# Redesigning a minibinder for a Triparma laevis phosphatase

The surface covered by this binder was a mostly helical patch on a protein-tyrosine-phosphatase from Triparma laevis. Leucines, phenylalanines and a cysteine lay there among several glutamines, and the target's chain ended in a lysine-rich tail.

Target sequence: MARQRDPGPSLMPFSDSITRLFVGNGAQAMDVKTLKRLNIGAVLNCAPNVCKDPVKKDHMKFISYATVDAHDDSTFSILSTCLDDATSFVDAAHARGKGVLVHCMAGSNRSATLGMAYILSRDKPNLFDLFEEASMVRPSILQNQSFQLQLCQLAKGLNCLTRRESDNVRNKKKVK

Starting binder, 70 residues: MRRILLWEFIAEDDDGRSAVFLFLLPEEPSPERRRNVLDVVEQEARKQGIDVETLTVLVDEETEPVEIAR

Predicted starting complex, target first:
């Protein structure tokens, strides 16, 4: 996805299989009209250091709100640190029949990683199908290479990722 | 159309410690993306106890998309 000036994609289910899970940006987390229309009754803020706290506004009092203190850098262990709490929050809201918005500032790294990890853990889909599906909903996700590595390792452990076998001999190239 | 491939980076030190790191990258990643990937590989290798002072990183750039076992 090459659009640099895209004002951000419309808020829609992050995957076809878990239709009450949404991934978005900070502005979408404050868009009461859209949250009500989509039956979103829970918001998980993955970037509390840079995104406003929507529960302080009177018109947002219908929202269950939580944070996970995730950092968008190359050293943060987002899955081991945040996934259990994120999963518990999403599950609790879904048990109440409410949709969940998982968001960060841009909706591209922290929240997208946790959203994909949640889906991988629940449905164990084909990783490439999940990535293509999520990218159609939110272009330019997973630009953080460390988060991408963590997600691939989770998928490998869940048997959602298998190397395609090849009869051709391949030479590994030294790059460092 | 760029294909997304599964890339395998193998980090090894002179003591024989090694680890494999997987990424979803296009066929021709930009130089900046390659640098960011290698930085992540080094950081993760260090966390796993690999001696980064003797680190060699190998990459299999011909990795095809993998078949998911489902």
């Amino acid at each position: 996805m090459a659009r640099q000036r895209d004002p951000g994609p419309s808020l829609m289910p992050f995957s076809d299989s878990i239709t009450r899970l949404f991934v978005g940006n900070g502005a979408q987390a404050m868009d009461v009209k859209t949250l009500k229309r989509l039956n979103i009754g829970a918001v998980l803020n993955c970037a509390p250091n840079v995104c406003k706290d929507p529960v302080k506004k009177d018109h947002m009092k219908f929202i269950s709100y939580a944070t996970v203190d995730a950092h968008d850098d190359s050293t943060f262990s987002i899955l081991s640190t945040c996934l259990d709490d994120a999963t518990s929050f999403v599950d609790a809201a879904h048990a109440r029949g409410k949709g969940v918005l998982v968001h960060c500032m841009a909706g591209s790294n922290r929240s997208a990683t946790l959203g994909m990890a949640y889906i991988l853990s629940r449905d164990k889909p084909n990783l490439f199908d999940l990535f293509e599906e999520a990218s159609m909903v939110r272009p330019s996700i997973l630009q953080n290479q460390s988060f991408q590595l963590q997600l691939c390792q989770l998928a490998k452990g869940l048997n959602c990722l298998t190397r395609r076998e090849s009869d051709n001999v391949r030479n590994k190239k030294k790059v460092k | 159309m760029r294909r997304i491939l599964l890339w395998e980076f193998i980090a090894e030190d002179d003591d024989g410690r090694s680890a494999v790191f997987l990424f979803l990258l296009p066929e021709e990643p930009s130089p900046e993306r390659r640098r960011n990937v290698l930085d992540v590989v080094e950081q993760e290798a260090r966390k796993q106890g690999i001696d980064v002072e003797t680190l060699t990183v190998l990459v299999d750039e011909e990795t095809e998309p993998v078949e998911i076992a489902r």

At the outset, the binder's second strand laid F21, F23 and L24 against the target's helices. Its first helix covered the target's Q145 and S146, and its third strand paired with the tail. All structures and binding outcomes here were computed by a model, and none was measured in an experiment. Each candidate made one replacement in the template, meaning the best design up to that point.

1. F23H changed a phenylalanine on the binder's second strand that rested against the target's Q145 and L149. The candidate underperformed the template in predicted binding and was dropped. The model could not place it with confidence, so there were no new contacts to read. Histidine is smaller and more polar than phenylalanine, and may have been a poorer partner for the target's leucine.

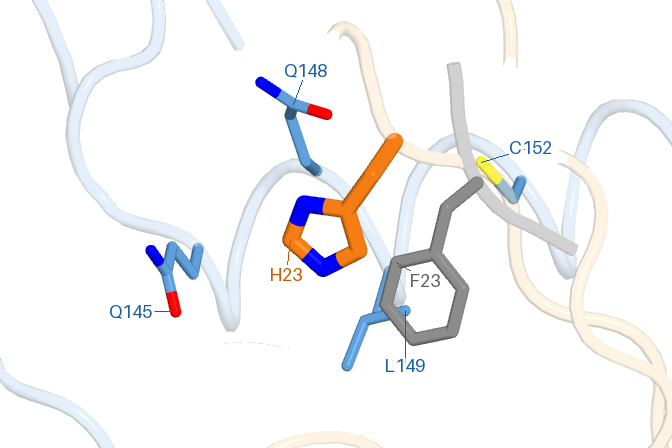
F23H beside target Q145, Q148, L149 and C152, with the old side chain in gray, the new one in orange and target residues in blue. Only one of the repeated predictions is pictured each time, with dashes for its possible hydrogen bonds; the discussion ignores those that don't recur across predictions.

2. V57I enlarged a third-strand valine that touched the target's V175 and K176 and formed backbone hydrogen bonds with them. Relative to the template, it seemed to leave predicted complex formation unaffected, and valine stayed. Isoleucine made the same contacts, probably because both branched side chains suit a strand and the hydrogen bonds needed only the backbone.

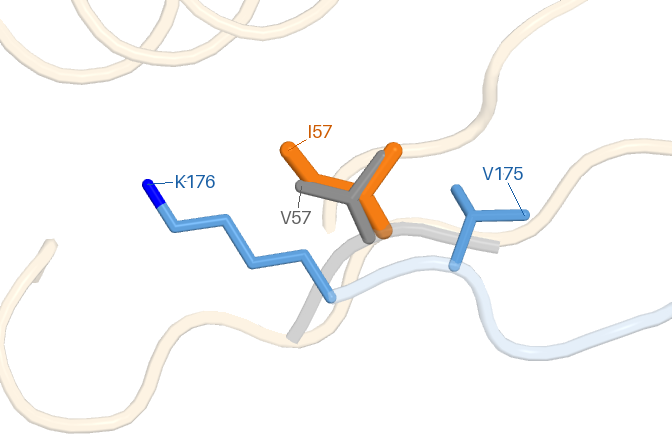
V57I with target residues V175 and K176.

3. F23Y added a hydroxyl to the binder ring that lay on the target's Q145 and L149. The predicted affinity trailed that of the template, which kept its phenylalanine. No reliable bound arrangement emerged. One plausible reading is that the site had little tolerance for a polar group, even on an otherwise identical ring.

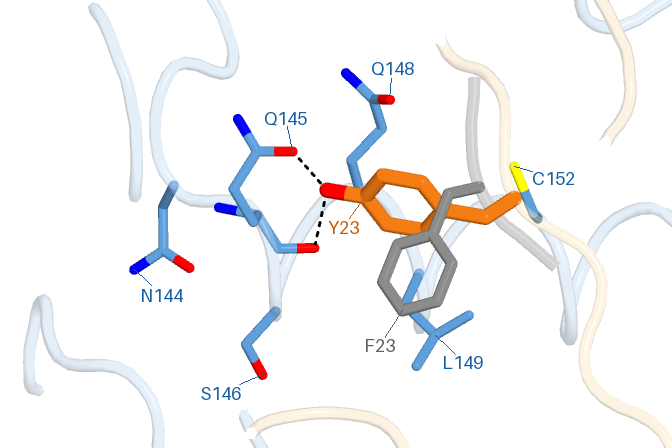
F23Y among target residues including Q145, S146, Q148 and L149.

4. I68A trimmed a loop isoleucine near the binder's end that leaned on the target's N126 and F128. For this variant, predicted affinity improved greatly, and it became the template. Alanine had no lasting contact with the target. The binder shifted, and its I10, L38 and E42 lost contacts with the tail. Removing bulk may have let it settle into a better position, although the contacts alone did not explain the gain.

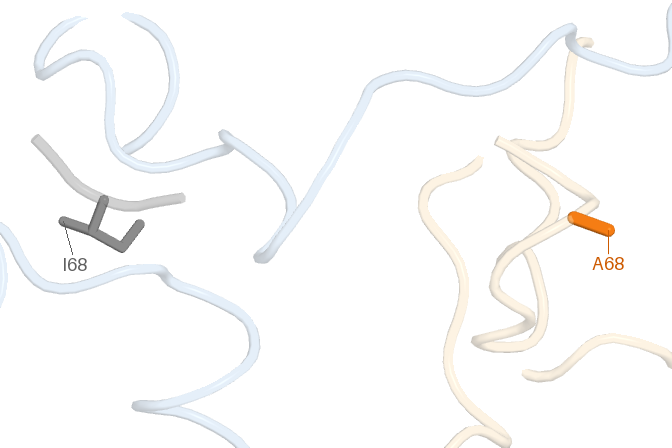
I68A, with the old binder laid onto the new pose and no target residue close enough to draw.

5. L55A shortened a third-strand leucine that had no consistent contact with the target. The prediction flagged a loss of affinity, so the replacement was discarded. Alanine grazed the target's K176. Elsewhere, binder E8 and V57 gained contacts with target R163 and K176, respectively, while binder R33 lost its packing against target Q145. The long leucine may have mattered indirectly, by supporting the binder's own fold.

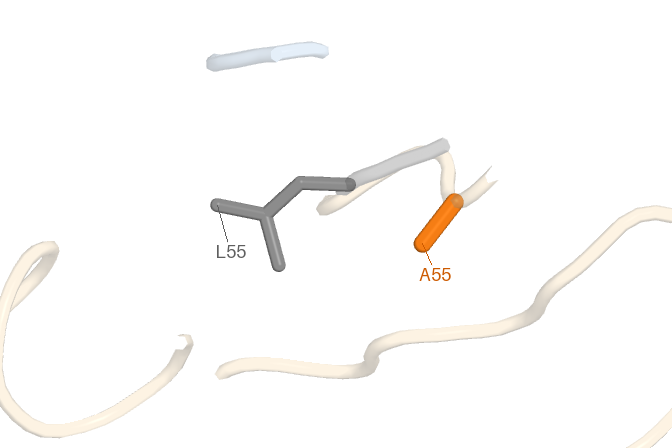
L55A, with the old binder overlaid on the new pose and no target residue within drawing range.

6. L22M put a flexible methionine in place of a second-strand leucine that sat against the target's C152 and K156. This candidate roughly matched the template in predicted binding and was not adopted. Methionine kept those neighbours and also reached target L161, but binder V20 lost a backbone hydrogen bond to target Q153. The gain and loss may have cancelled.

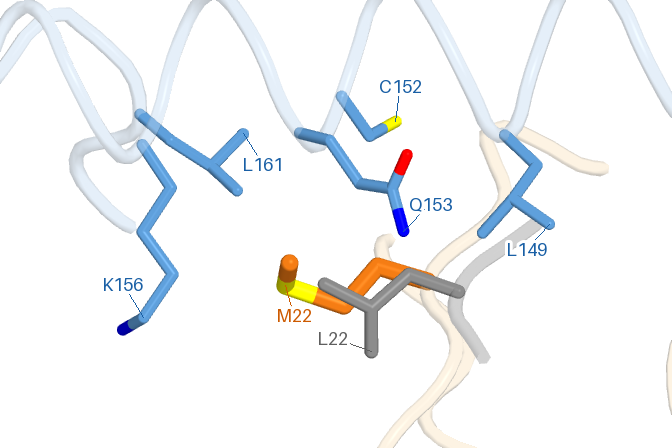
L22M with target L149, C152, Q153, K156 and L161.

7. L55V placed a shorter, branched side chain at the third-strand position where leucine had no regular target partner. Compared with the template, it appeared to disfavor complex formation in the model, and leucine remained. Valine found no regular partner either, so the contacts offered no explanation. As with alanine, the side chain may have been too short to fill its place within the binder.

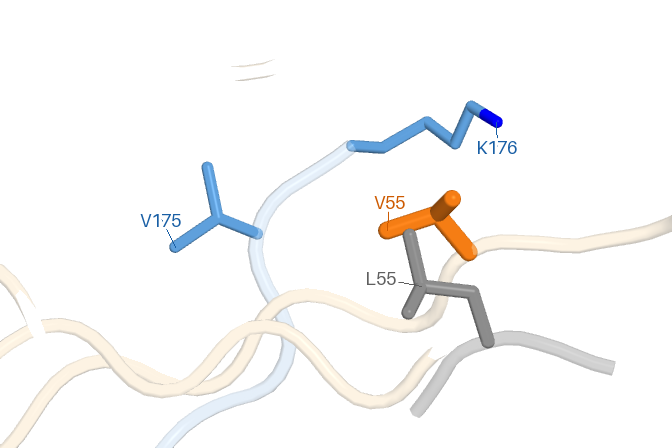
L55V with target V175 and K176.

8. E61D shortened a binder loop glutamate that only brushed the target's N171. Its computed affinity fell below the template's, and it was set aside. Aspartate nevertheless formed a salt bridge with target K173, and binder I10, E42 and V57 gained contacts along the tail. Meanwhile, the hydrogen bond from binder V20 to target Q153 disappeared. Closer engagement with the tail may have come at the expense of the fit on the helices.

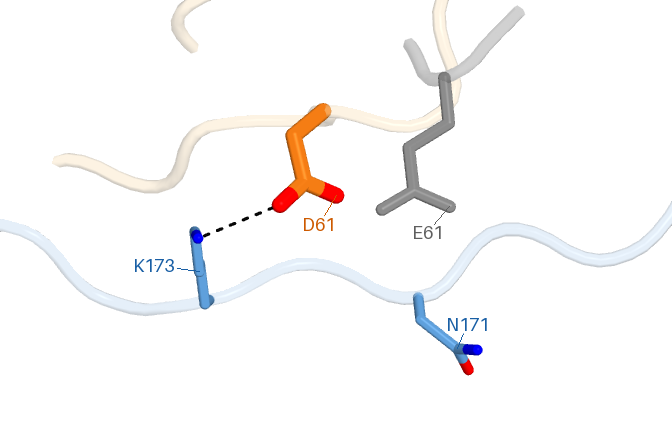
E61D near target N171 and K173, with the old binder laid onto the new pose.

9. D60P replaced a binder loop aspartate that lay against the target's R170 and formed a salt bridge with it. Predicted affinity declined for this variant, leaving the template unchanged. Proline only skimmed target N171 and K172, the binder moved, and its Q43 lost a hydrogen bond to the backbone of target S74. Proline both removes the charge and restricts the backbone, and either effect could have contributed.

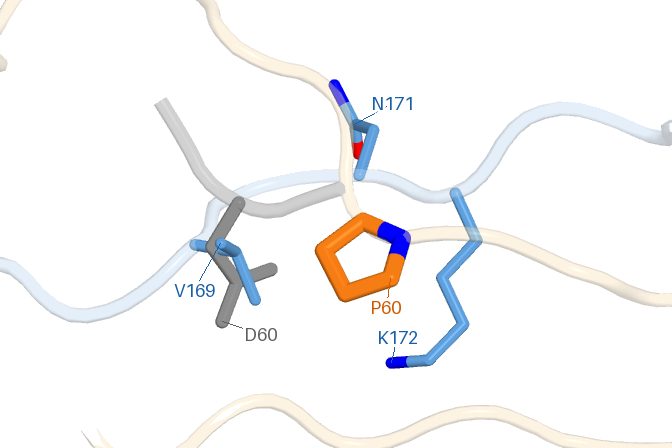
D60P near target V169, N171 and K172, with the old binder overlaid on the new pose.

10. L24F enlarged a second-strand leucine nestled among the target's L127, F128, F131 and C152, with a backbone hydrogen bond to target Q148. The model flagged a large affinity loss, and leucine was retained. Phenylalanine kept all those contacts and also pressed on Q148, while binder V20 lost its hydrogen bond to target Q153. The ring was probably too bulky for this hydrophobic pocket and may have disturbed the strand's seating.

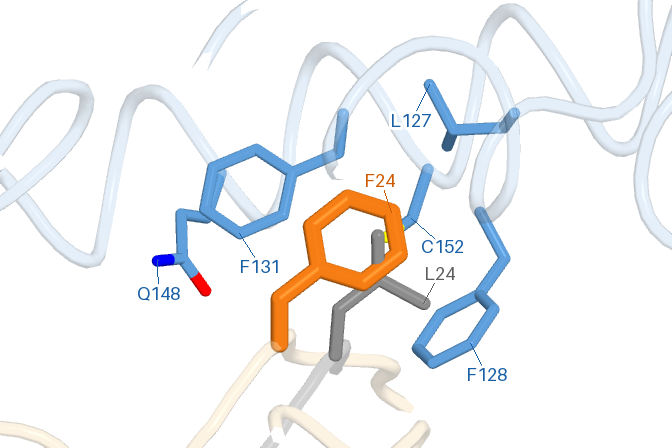
L24F among target L127, F128, F131, Q148 and C152.

11. L22P put proline in place of the second-strand leucine that touched the target's C152 and K156. It outperformed the template in predicted binding and was carried forward alongside I68A. Proline lay against target L149, C152 and Q153. Binder E8 gained a salt bridge to target K156, and binder E42 and V57 bonded with target K176. In exchange, binder V20, L24 and D60 lost contacts with target Q153, F131 and R170, respectively. Proline often disrupts strands, but here its compact ring may have held the backbone in a shape that suited the target's helix.

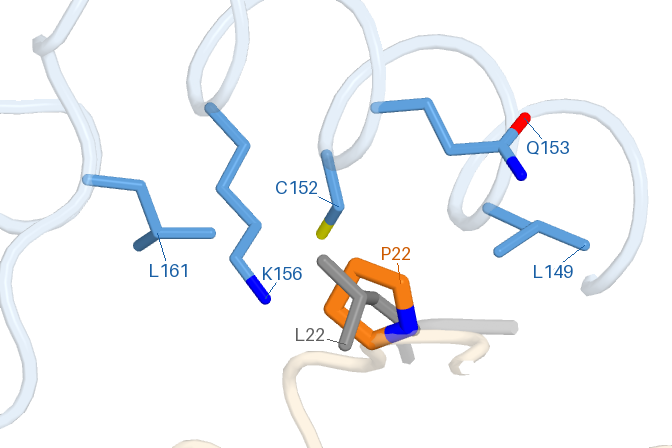
L22P with target L149, C152, Q153, K156 and L161.

12. R33W exchanged an arginine in the binder's first helix that hydrogen-bonded to the target's Q143 and rested on Q145. Relative to the template, the replacement was predicted to disfavor complex formation, and it went no further. Tryptophan lost the hydrogen bond and made only glancing contact with Q145. These glutamines likely suited a long, flexible hydrogen-bond donor better than a broad, rigid ring.

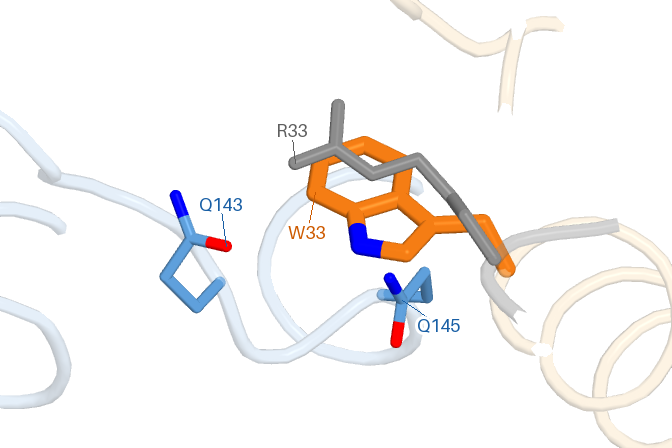
R33W with target Q143 and Q145.

13. L55M changed the third-strand leucine, which in this template lightly touched the target's K176. The modelled affinity about equalled the template's, so leucine stayed. Methionine touched K176 just as lightly, and binder L6 gained a backbone hydrogen bond to target R170. Together with the alanine and valine results, this suggested that the position needed a nonpolar side chain of roughly leucine's size.

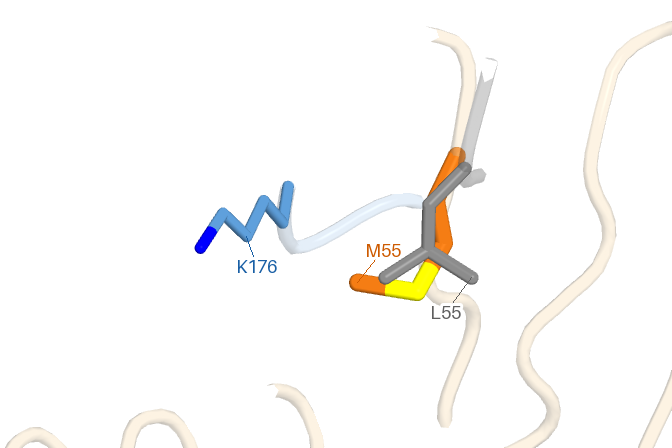
L55M with target K176.

14. L5R introduced a positive charge on the first strand, where leucine had only marginal contact with the target's F128. Predicted affinity held steady for this variant, and the template was kept. Arginine was similarly peripheral, although neighbouring binder L6 came to rest on F128. Position 5 probably contributed too little to the interface for the swap to matter.

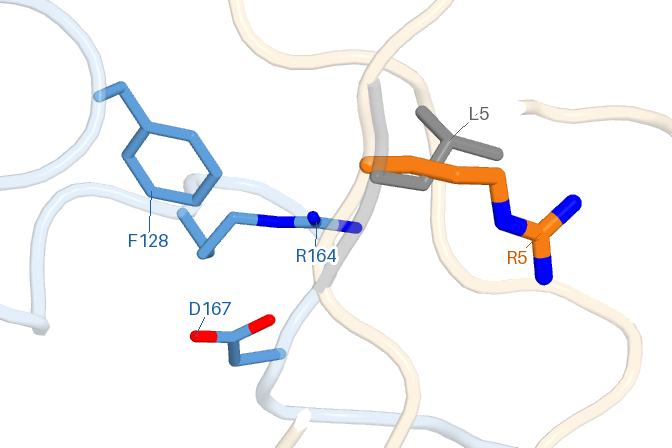
L5R with target F128, R164 and D167.

15. F23E put a negative charge where the second-strand phenylalanine covered the target's Q145 and L149. The prediction flagged a steep drop in affinity, and the candidate was rejected. Glutamate still touched L149 and hydrogen-bonded to its backbone. Among other rearrangements, binder E8 traded its salt bridges with target K156 and R163 for one with K172 in the tail. Burying a charge beside leucine was probably costly, in line with the other polar replacements here.

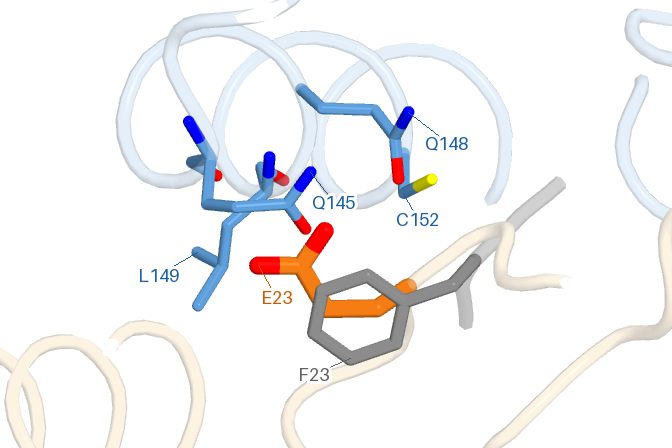
F23E with target Q145, Q148, L149 and C152.

16. E67K reversed the charge of a binder loop glutamate that had no persistent target contact. The candidate outperformed the template in predicted binding and took its place. Lysine had no persistent contact either, but the binder shifted. Its I4 gained a backbone hydrogen bond to target R163, and its P22 reached target L161. Binder L6 and E8 let go of R163, and binder E42 lost its salt bridge to target K176. The benefit was presumably indirect, since the contacts did not show how the charge caused the move.

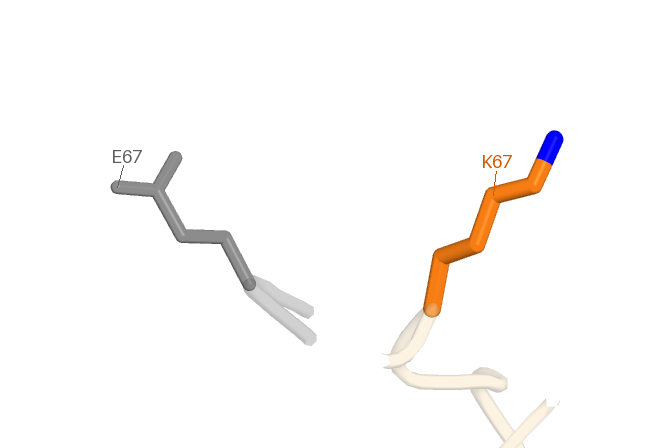
E67K, with the old binder laid onto the new pose and no target residue near enough to draw.

The best design overall combined L22P, E67K and I68A. Its predicted binding was far better than that of the starting binder, and its interface was modelled with confidence.

Final sequence: MRRILLWEFIAEDDDGRSAVFPFLLPEEPSPERRRNVLDVVEQEARKQGIDVETLTVLVDEETEPVKAAR

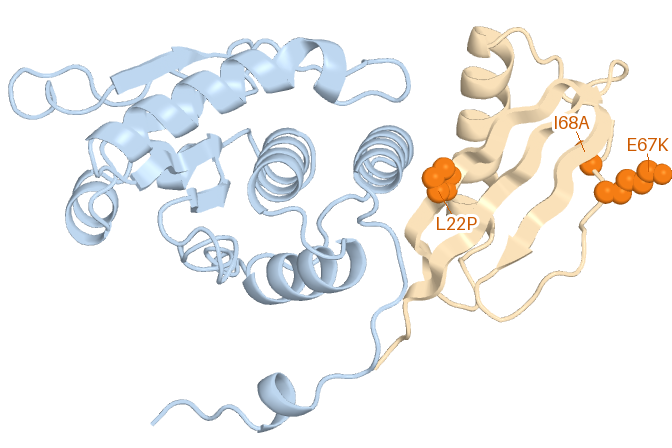
The whole final complex, with the target in pale blue, the binder in pale orange and the side chains that differ from the start as orange spheres.

For this target, the predictions favored an interface built around the binder's second strand. Leucine at 24 fitted against target L127, F128 and C152, phenylalanine at 23 covered target Q145 and L149, and proline at 22 sat against target L149, C152, Q153 and L161. At the polar edge, arginine at 33 supplied a hydrogen bond to target Q143.

Other binder residues supported the final interface, though their side chains were never varied. I4 lay on target F128 and F131, L6 touched target L161, and E8 paired with target K156. F21, V37, V40 and E44 covered the target helix bearing Q145, S146 and L149, while Q43 hydrogen-bonded to the backbone of target S74. Away from the main contacts, the predictions preferred a small residue at binder position 68, lysine over glutamate at 67, and leucine or methionine at 55.

The changes to avoid, as far as the predictions went, were polar or charged side chains at 23, aromatic bulk at 24 or 33, shorter side chains at 55, proline at 60 and aspartate at 61. Extra contacts with the target's lysine-rich tail were no dependable route to better predicted binding, and the most favored design rested mainly on a close, nonpolar fit against the helices.